# Mutating a minibinder against cytochrome b562

The target is cytochrome b562 from Acinetobacter.

Target sequence: MMKKFVVAGVLAVSSMLASQWGMAATLEDDMRTLAIGYKTFAGSDNAQQATAALTKMRVAALDSKKQAPAKVQKDPQQLKAYYAGVDQLIGEIDKTNALVKTGKLAQAKQEGKKLLDIRDTNHKKFR

Starting binder sequence: QFYEDDPHLEALWWSATREEQRFVLENFGEEDLEALRRRLRAMPPDATHEERWDVLEEHLEAVARRVAQ

Here is the predicted structure of the unmutated complex.
């Protein structure tokens, strides 16, 4: 008697929470955020603008690990390479952001060009 | 920038290499861009990023053939 009630309640709560999580980004959303984020970072006038843009890029990069193209997901070797490419991107975002946070915006913009090298090396995995 | 007002093109832009981006900037005219926008807009709303890339690739190839003439 009471267990039927508890099971039904748990399923209903889980369904509501799953609905909120079902609003997750797509690969397109993540690529768009990376594109906008890089352009905003490269054109930024101050550290606050730069770090805000890099932070948004980092969030999109992390999400993209869950959004690999179907052909990549089907091949364990390609999926592993995809994760490594995304991890390279995140690492370079963090290096670039560290330069911003230490007052080295011009140097950060030069370092941030490596984000494009990582994108170009991994481009097939994102499309 | 022509891609900044189109969310599909903005996403495709990150997925393109600098070489592909340069090719678009140097060789796509207004008619090429409008044709591309029209094709992307006509796709189903649940089209994947990969399917949109295939459309861009078709346009890249078509313009490349024209330029090579």
């Amino acid at each position: 008697m009471m267990k039927k009630f508890v099971v039904a309640g748990v399923l209903a709560v889980s369904s509501m929470l799953a609905s909120q999580w079902g609003m997750a980004a797509t690969l397109e959303d993540d690529m768009r955020t990376l594109a906008i984020g890089y352009k905003t970072f490269a054109g930024s006038d101050n550290a606050q603008q730069a770090t805000a843009a890099l932070t948004k890029m980092r969030v999109a990069a992390l999400d993209s690990k869950k959004q690999a193209p179907a052909k990549v997901q089907k091949d364990p070797q390609q999926l592993k390479a995809y994760y490594a490419g995304v991890d390279q991107l995140i690492g370079e975002i963090d290096k670039t952001n560290a330069l911003v946070k230490t007052g080295k915006l011009a140097q950060a913009k030069q370092e941030g060009k490596k984000l494009l090298d990582i994108r170009d090396t991994n481009h097939k995995k994102f499309r | 920038q022509f891609y900044e007002d189109d969310p599909h093109l903005e996403a495709l832009w990150w997925s393109a290499t600098r070489e592909e981006q340069r090719f678009v900037l140097e060789n796509f005219g207004e008619e090429d861009l409008e044709a591309l926008r029209r094709r992307l807009r006509a796709m189903p709303p649940d089209a994947t990023h990969e399917e949109r890339w295939d459309v861009l690739e078709e346009h890249l190839e078509a313009v490349a053939r024209r330029v090579a003439q």

All structures and binding changes here are predictions from a computational model, not measurements.

## E4R/S15T/A16E/G29T

In the starting binder, our first template, loop residue E4 forms a salt bridge with target K39, and S15 in helix 1 hydrogen-bonds to target F126 and R127. Loop residue A16 makes a backbone hydrogen bond to target R119, while G29 has no lasting contact. What does changing all four do?

Result: Computed binding goes up, and this mutant becomes the template. The K39 bridge disappears, but T15 rests against target F126 and R127, and binder W13 settles onto target A35, Y38 and K39. Threonine's extra methyl may improve the fit, though no mutation can be credited alone.

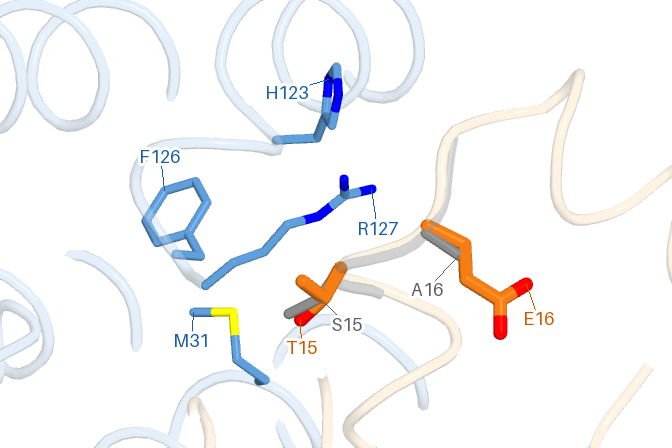
S15T/A16E near target H123, F126 and R127, with old side chains gray, new ones orange and target residues blue. Only one of the repeated predictions is pictured each time, with dashes for its possible hydrogen bonds; some don't hold up in repeat predictions, and the text doesn't count them.

## T15S/H49F

Binder T15 lies against target F126 and R127, and H49 in helix 4 covers target L27, E28 and M31. How does restoring serine fare alongside a less polar ring?

Result: The mutant ranks far worse. F49 keeps histidine's neighbors, but S15 trades its contacts for a backbone hydrogen bond to target H123, and binder W13 loses its packing. This suggests that the methyl matters, although H49F may share the blame.

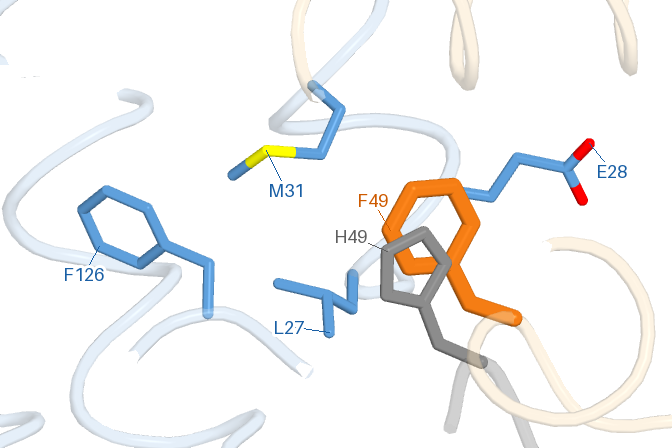
H49F beside target L27, E28, M31 and F126.

## E16M

Binder E16, in the loop after helix 1, holds target R119 through a backbone hydrogen bond. Does its side chain matter?

Result: Computed binding drops sharply. M16 keeps that bond, yet binder W13 comes off target A35, Y38 and K39. A negative charge near the target's arginines may help position the loop, even without a steady salt bridge.

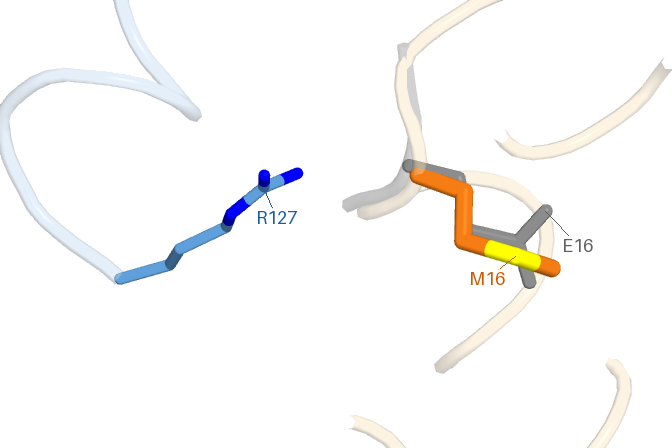
E16M near target R127.

## W53F

W53 in binder helix 4 leans on target R127. Can a smaller aromatic ring do the job?

Result: The calculation strongly disfavors it. F53 still touches R127, while binder W14 loses its backbone hydrogen bond to target R119. Tryptophan's broader, more electron-rich ring is probably the better partner for a positively charged arginine.

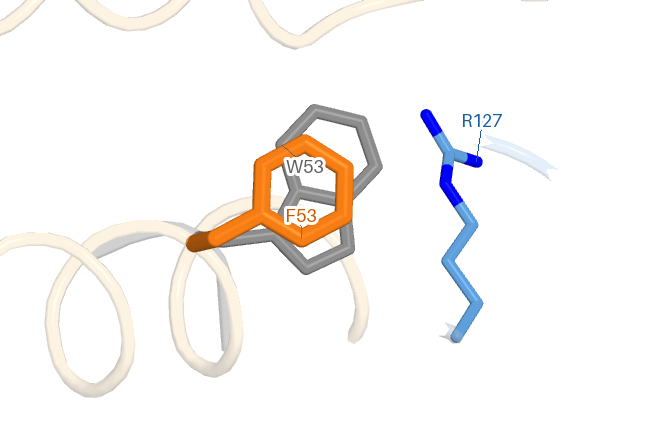
W53F beside target R127.

## P7E/W14Y/E16L/H49F

In binder helix 1, P7 touches target R32, and W14 fills a largely hydrophobic pocket that includes target M31, L34, Y38, M57 and L89. Binder E16 bonds to target R119, and H49 covers target L27, E28 and M31. What follows from replacing them together?

Result: The mutant ranks far worse, and the model cannot place it reliably. The smaller, more polar tyrosine may fill the pocket poorly, but the four effects cannot be separated.

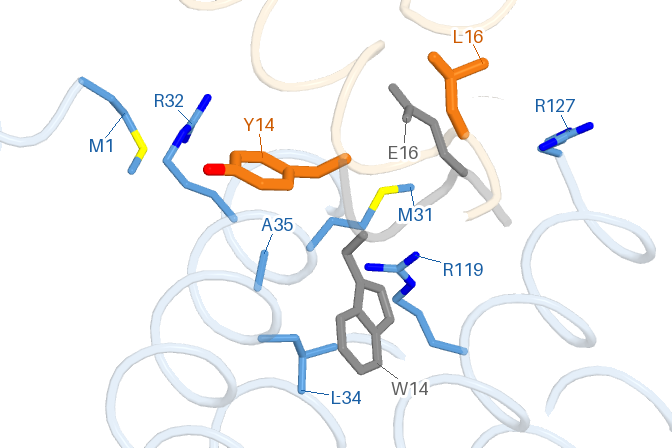
W14Y/E16L with target M31, L34, A35, R119 and R127.

## E10M/T15S/E16L/R18S

Binder E10 in helix 1 pairs with target R32, and R18 in helix 2 bridges to target D117 and D120. Between them, T15 touches target F126 and R127, and E16 bonds to target R119. What if the charges go and T15 shrinks?

Result: Computed binding goes down. M10 lies against target R32 and I36, and S18 hydrogen-bonds to target R119 and D120, but L16 only grazes the surface, and binder positions 13 and 15 lose their packing. The new contacts apparently cannot repay that loss and the missing salt bridges.

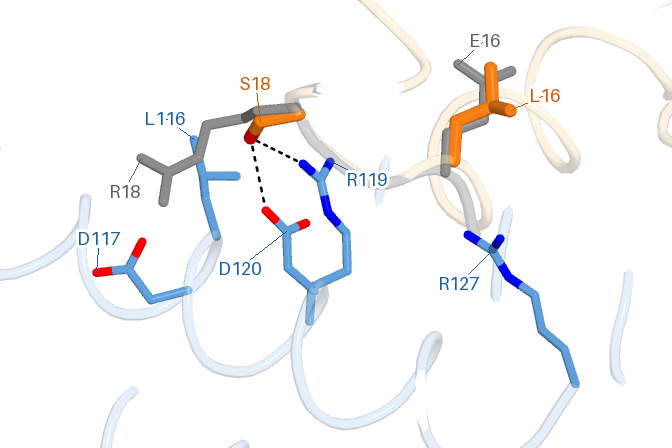
R18S/E16L near target D117, R119, D120 and R127.

## E10Q/R52K

Binder E10 forms a salt bridge with target R32, as does R52 in helix 4 with target E28. How do two conservative swaps fare?

Result: They are heavily disfavored by the calculation. Q10 hydrogen-bonds to R32 and K52 retains the E28 bridge, so the contacts hardly explain so large a drop. Lysine may lack the bonding geometry of arginine's flat tip, but that change is not isolated here.

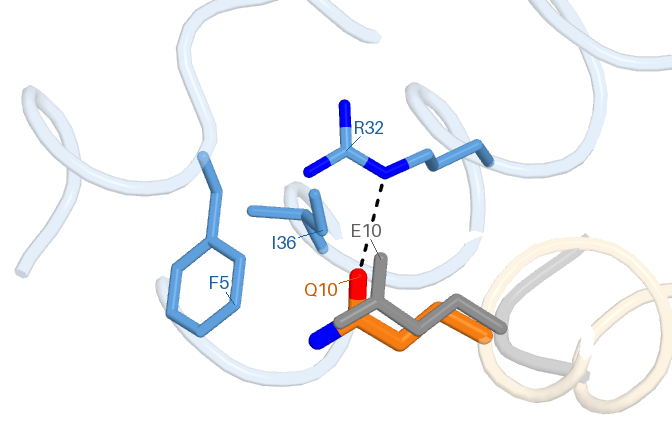
E10Q beside target R32 and I36.

## E50D

E50 in binder helix 4 rests against target P69 and R127. What does shortening it by one carbon do?

Result: The mutant ranks worse. D50 keeps both neighbors, but binder T15 leaves target F126, and binder W14 loses its backbone bond to target R119. With the charge unchanged, the shorter reach may be altering how the binder sits.

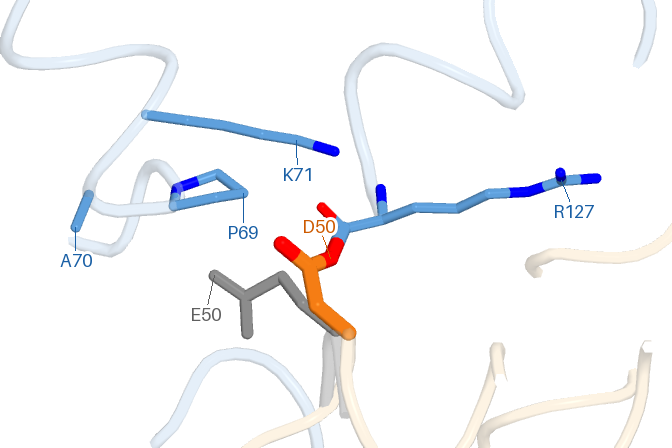
E50D near target P69, A70, K71 and R127.

## Q1L/W13R/R18A/P45I

Binder loop residues Q1 and P45 make no regular contact. W13 in helix 1 covers target A35, Y38 and K39, while R18 pairs with target D117 and D120. How does the model respond to this set?

Result: Computed binding falls steeply, with no dependable bound structure. Alanine cannot form salt bridges, and R13 would bring positive charge close to target K39. Either could contribute.

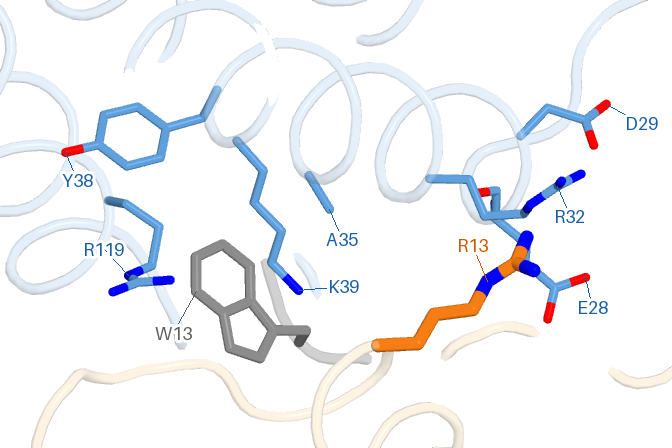
W13R, overlaid on the template's pose, near target A35, Y38, K39 and R119.

## W13M

Binder W13 spreads its ring across target A35, Y38 and K39. Is a flexible hydrophobic side chain enough here?

Result: The mutant ranks far worse, and its position on the target is uncertain. This single change suggests that the patch needs a broad, flat surface as well as hydrophobicity.

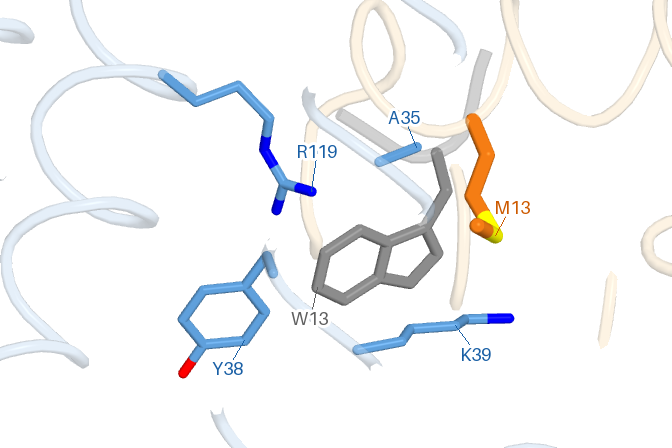
W13M with target A35, Y38, K39 and R119.

## H8N

H8 in binder helix 1 both touches and hydrogen-bonds to target E28. Can asparagine, another hydrogen-bond donor, stand in?

Result: The calculation strongly disfavors the swap and yields no trustworthy placement. Asparagine may be too short to reach E28 well, and it lacks the ring's packing surface.

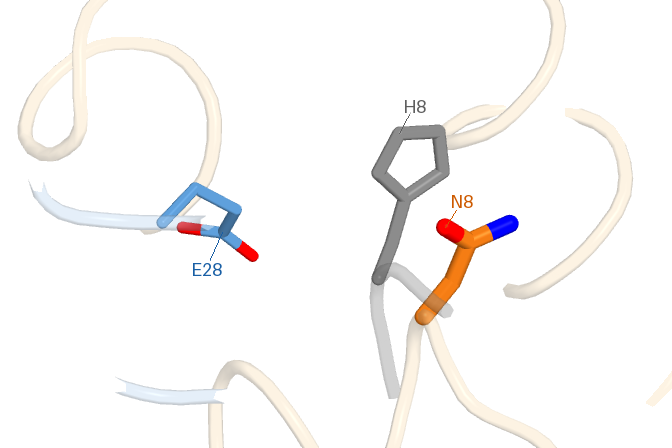
H8N beside target E28.

## D5G/E10Q

D5, in the binder's opening loop, has no stable target contact, while E10 pairs with target R32. What happens when both acids are removed?

Result: The mutant ranks better and becomes the template. Q10 lies along R32 and hydrogen-bonds to it, and G5 just brushes it. Binder F2 reaches target A35, W14 moves its backbone bond from target R119 to H123, and T15 leaves target F126. Glycine may free the loop to approach the target. Since E10Q also appeared in the disfavored E10Q/R52K, the accompanying mutation seems decisive.

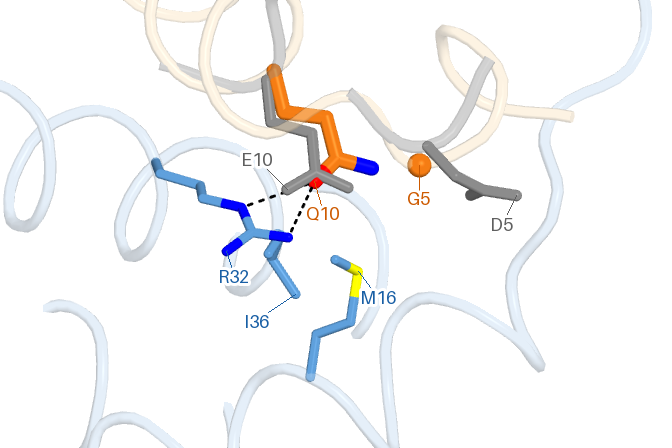
E10Q/D5G near target M16, R32 and I36, with the old binder overlaid on the new pose.

## W13E/T17E

Binder W13 still covers target A35, Y38 and K39, and loop residue T17 now touches target D120 and K124. Do glutamates suit these spots, each near a lysine?

Result: Computed binding drops a long way, and no clear binding mode emerges. E13 probably cannot replace the ring's packing, and E17 may be repelled by target D120.

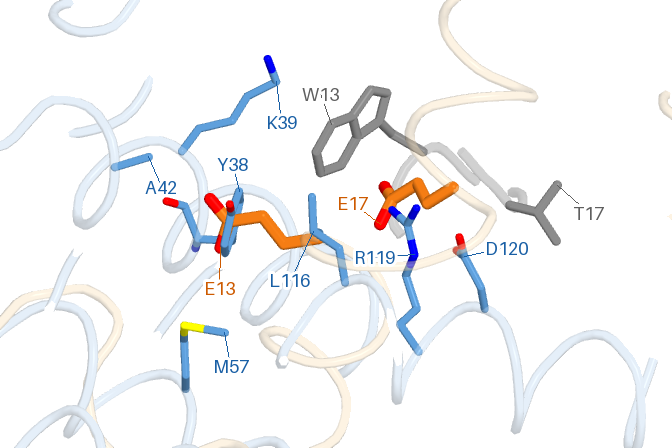
W13E/T17E, overlaid on the template's pose, near target Y38, K39, R119 and D120.

## Q1S

Q1, at the binder's N-terminus, makes no persistent contact with the target. Does serine change anything?

Result: The calculation favors it, and the mutant becomes the template. S1 has no steady contact either, and binder W13 loses a backbone hydrogen bond to target R119. The contacts do not explain the gain.

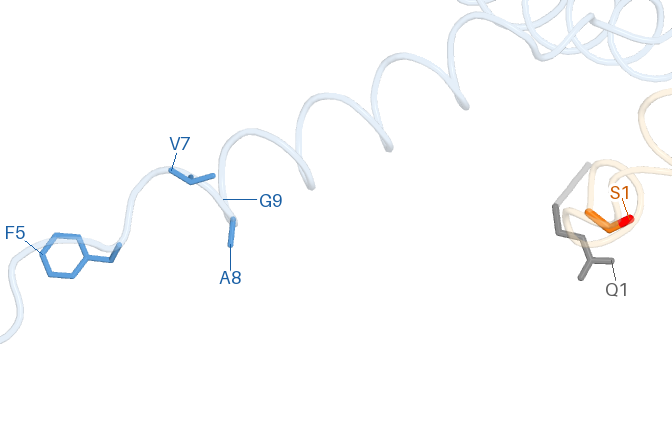
Q1S with target F5, V7, A8 and G9.

## Q10E/W13E/T15H/R18K

Binder Q10 bonds to target R32, and W13 covers target A35, Y38 and K39. Binder T15 nestles against target H123 and R127, and R18 bridges to target D117 and D120. Where does changing all four lead?

Result: The mutant ranks far worse and cannot be docked with confidence. Earlier templates accommodated E10, so suspicion falls more on the missing tryptophan, the bulkier H15 or the altered geometry of K18.

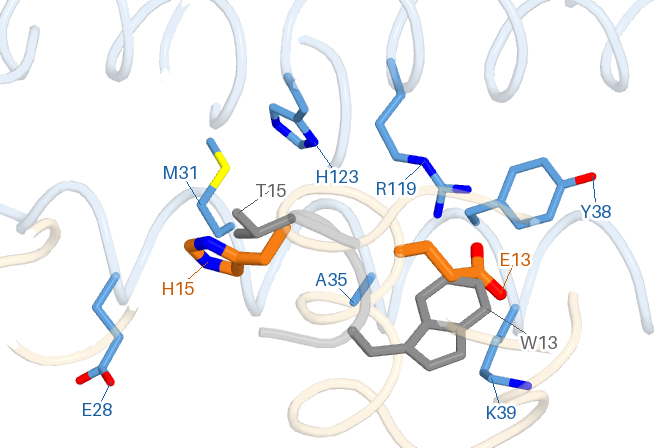
T15H/W13E, overlaid on the template's pose, near target A35, Y38, K39 and H123.

## A11L

A11 in binder helix 1 sits against target E28, M31 and R32. What does a larger hydrophobic side chain bring?

Result: Computed binding goes down sharply, leaving no reliable arrangement of the pair. Alanine probably fills the available space already, so leucine would push the helices apart.

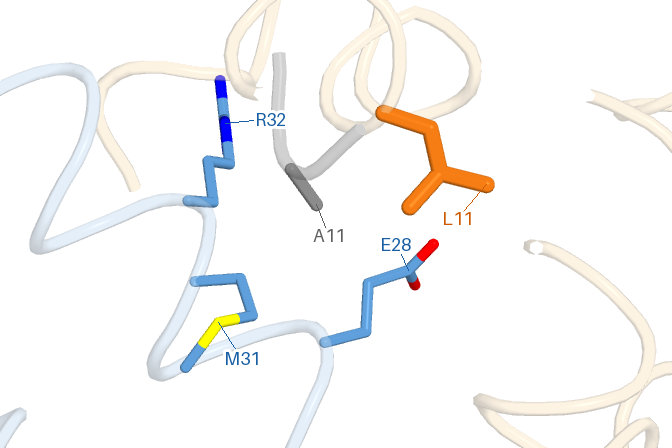
A11L, overlaid on the template's pose, against target E28, M31 and R32.

## W14Y/R52M

Binder W14 occupies the pocket around target M31, L34 and Y38, and R52 pairs with target E28. Can tyrosine and methionine take their places?

Result: The pair is strongly disfavored by the calculation, with no convincing complex. Methionine cannot keep the salt bridge, and tyrosine may underfill the pocket. Both W14Y mutants fare badly, but neither tests it alone.

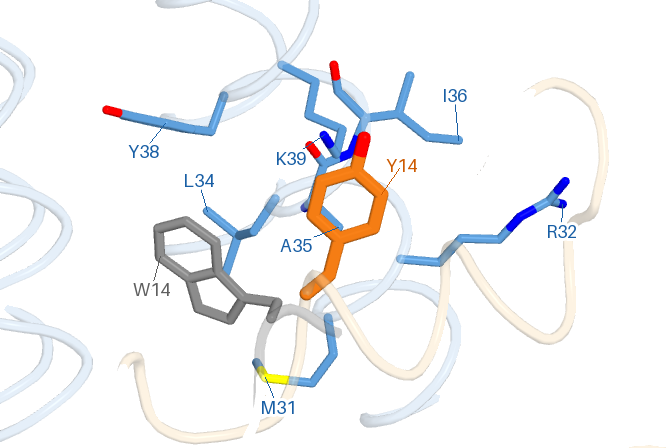
W14Y, overlaid on the template's pose, among target M31, L34, A35 and Y38.

## T15S/R18Q/E20R/E50R

In binder helix 2, R18 pairs with target D117 and D120, and E20 with target R127. Binder T15 touches target H123 and R127, and E50 touches target P69. How does redistributing charge while trimming T15 turn out?

Result: The mutant ranks far worse, and its orientation is unresolved. The mutations remove complementary charges, and the new arginines may repel target R127.

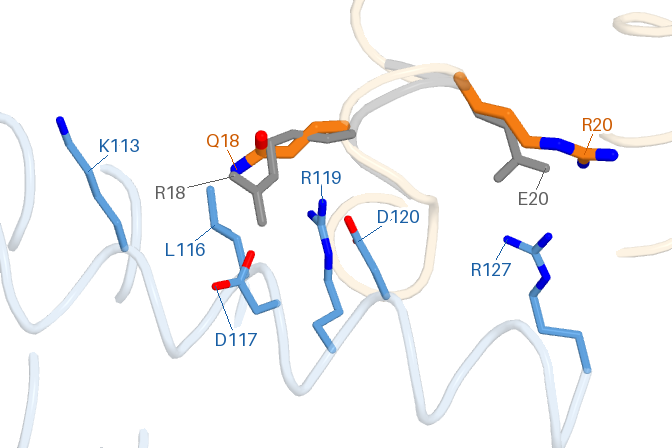
R18Q/E20R, overlaid on the template's pose, near target D117, R119, D120 and R127.

## T17D/E50Q

Binder T17 rests on target D120 and K124, and E50 on target P69. What if the negative charge moves from position 50 to 17?

Result: Computed binding falls greatly, without a credible bound model. D17 may be repelled by target D120, which would also fit the T17E mutant, though E50Q could contribute.

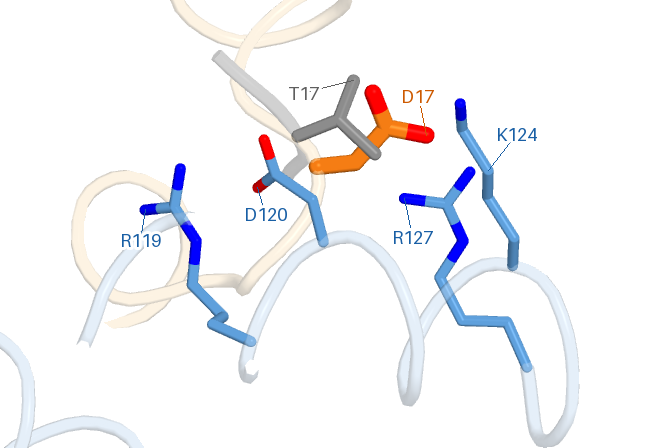
T17D, overlaid on the template's pose, near target R119, D120, K124 and R127.

## The final design and what the predictions favor

The best design is the Q1S mutant, which carries Q1S/E4R/D5G/E10Q/S15T/A16E/G29T. It ranks far better than the start, and its interface is predicted with confidence.

Final binder sequence: SFYRGDPHLQALWWTETREEQRFVLENFTEEDLEALRRRLRAMPPDATHEERWDVLEEHLEAVARRVAQ

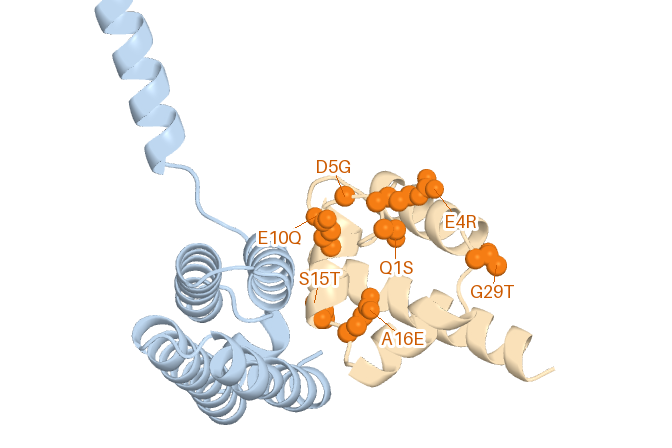
The final complex, with the target pale blue, the binder pale orange and side chains that differ from the start as orange spheres.

The predictions favor a binder helix bearing two tryptophans: W14 in the pocket around target M31, L34, M57 and L89, and W13 across target A35, Y38 and K39. The same helix suits a small A11, a histidine at position 8 for target E28, a hydrogen-bonding side chain at 10 for target R32, and probably threonine at 15. In the opening loop, serine is favored at position 1, and glycine at 5 may help F2 reach the target.

Around this core, the predictions favor matched charges: binder R18 with target D117 and D120, R52 with target E28, and E20 with target R127. Those binder positions were changed only in combination. Single mutations give firmer support to glutamate at 16 and 50, and to tryptophan at 53 against target R127.

The calculations argue against adding bulk at binder position 11, shrinking the side chains at 8, 13, 50 or 53, or making 16 hydrophobic. Less directly, they also warn against tyrosine at 14 and an acid at 17, next to target D120.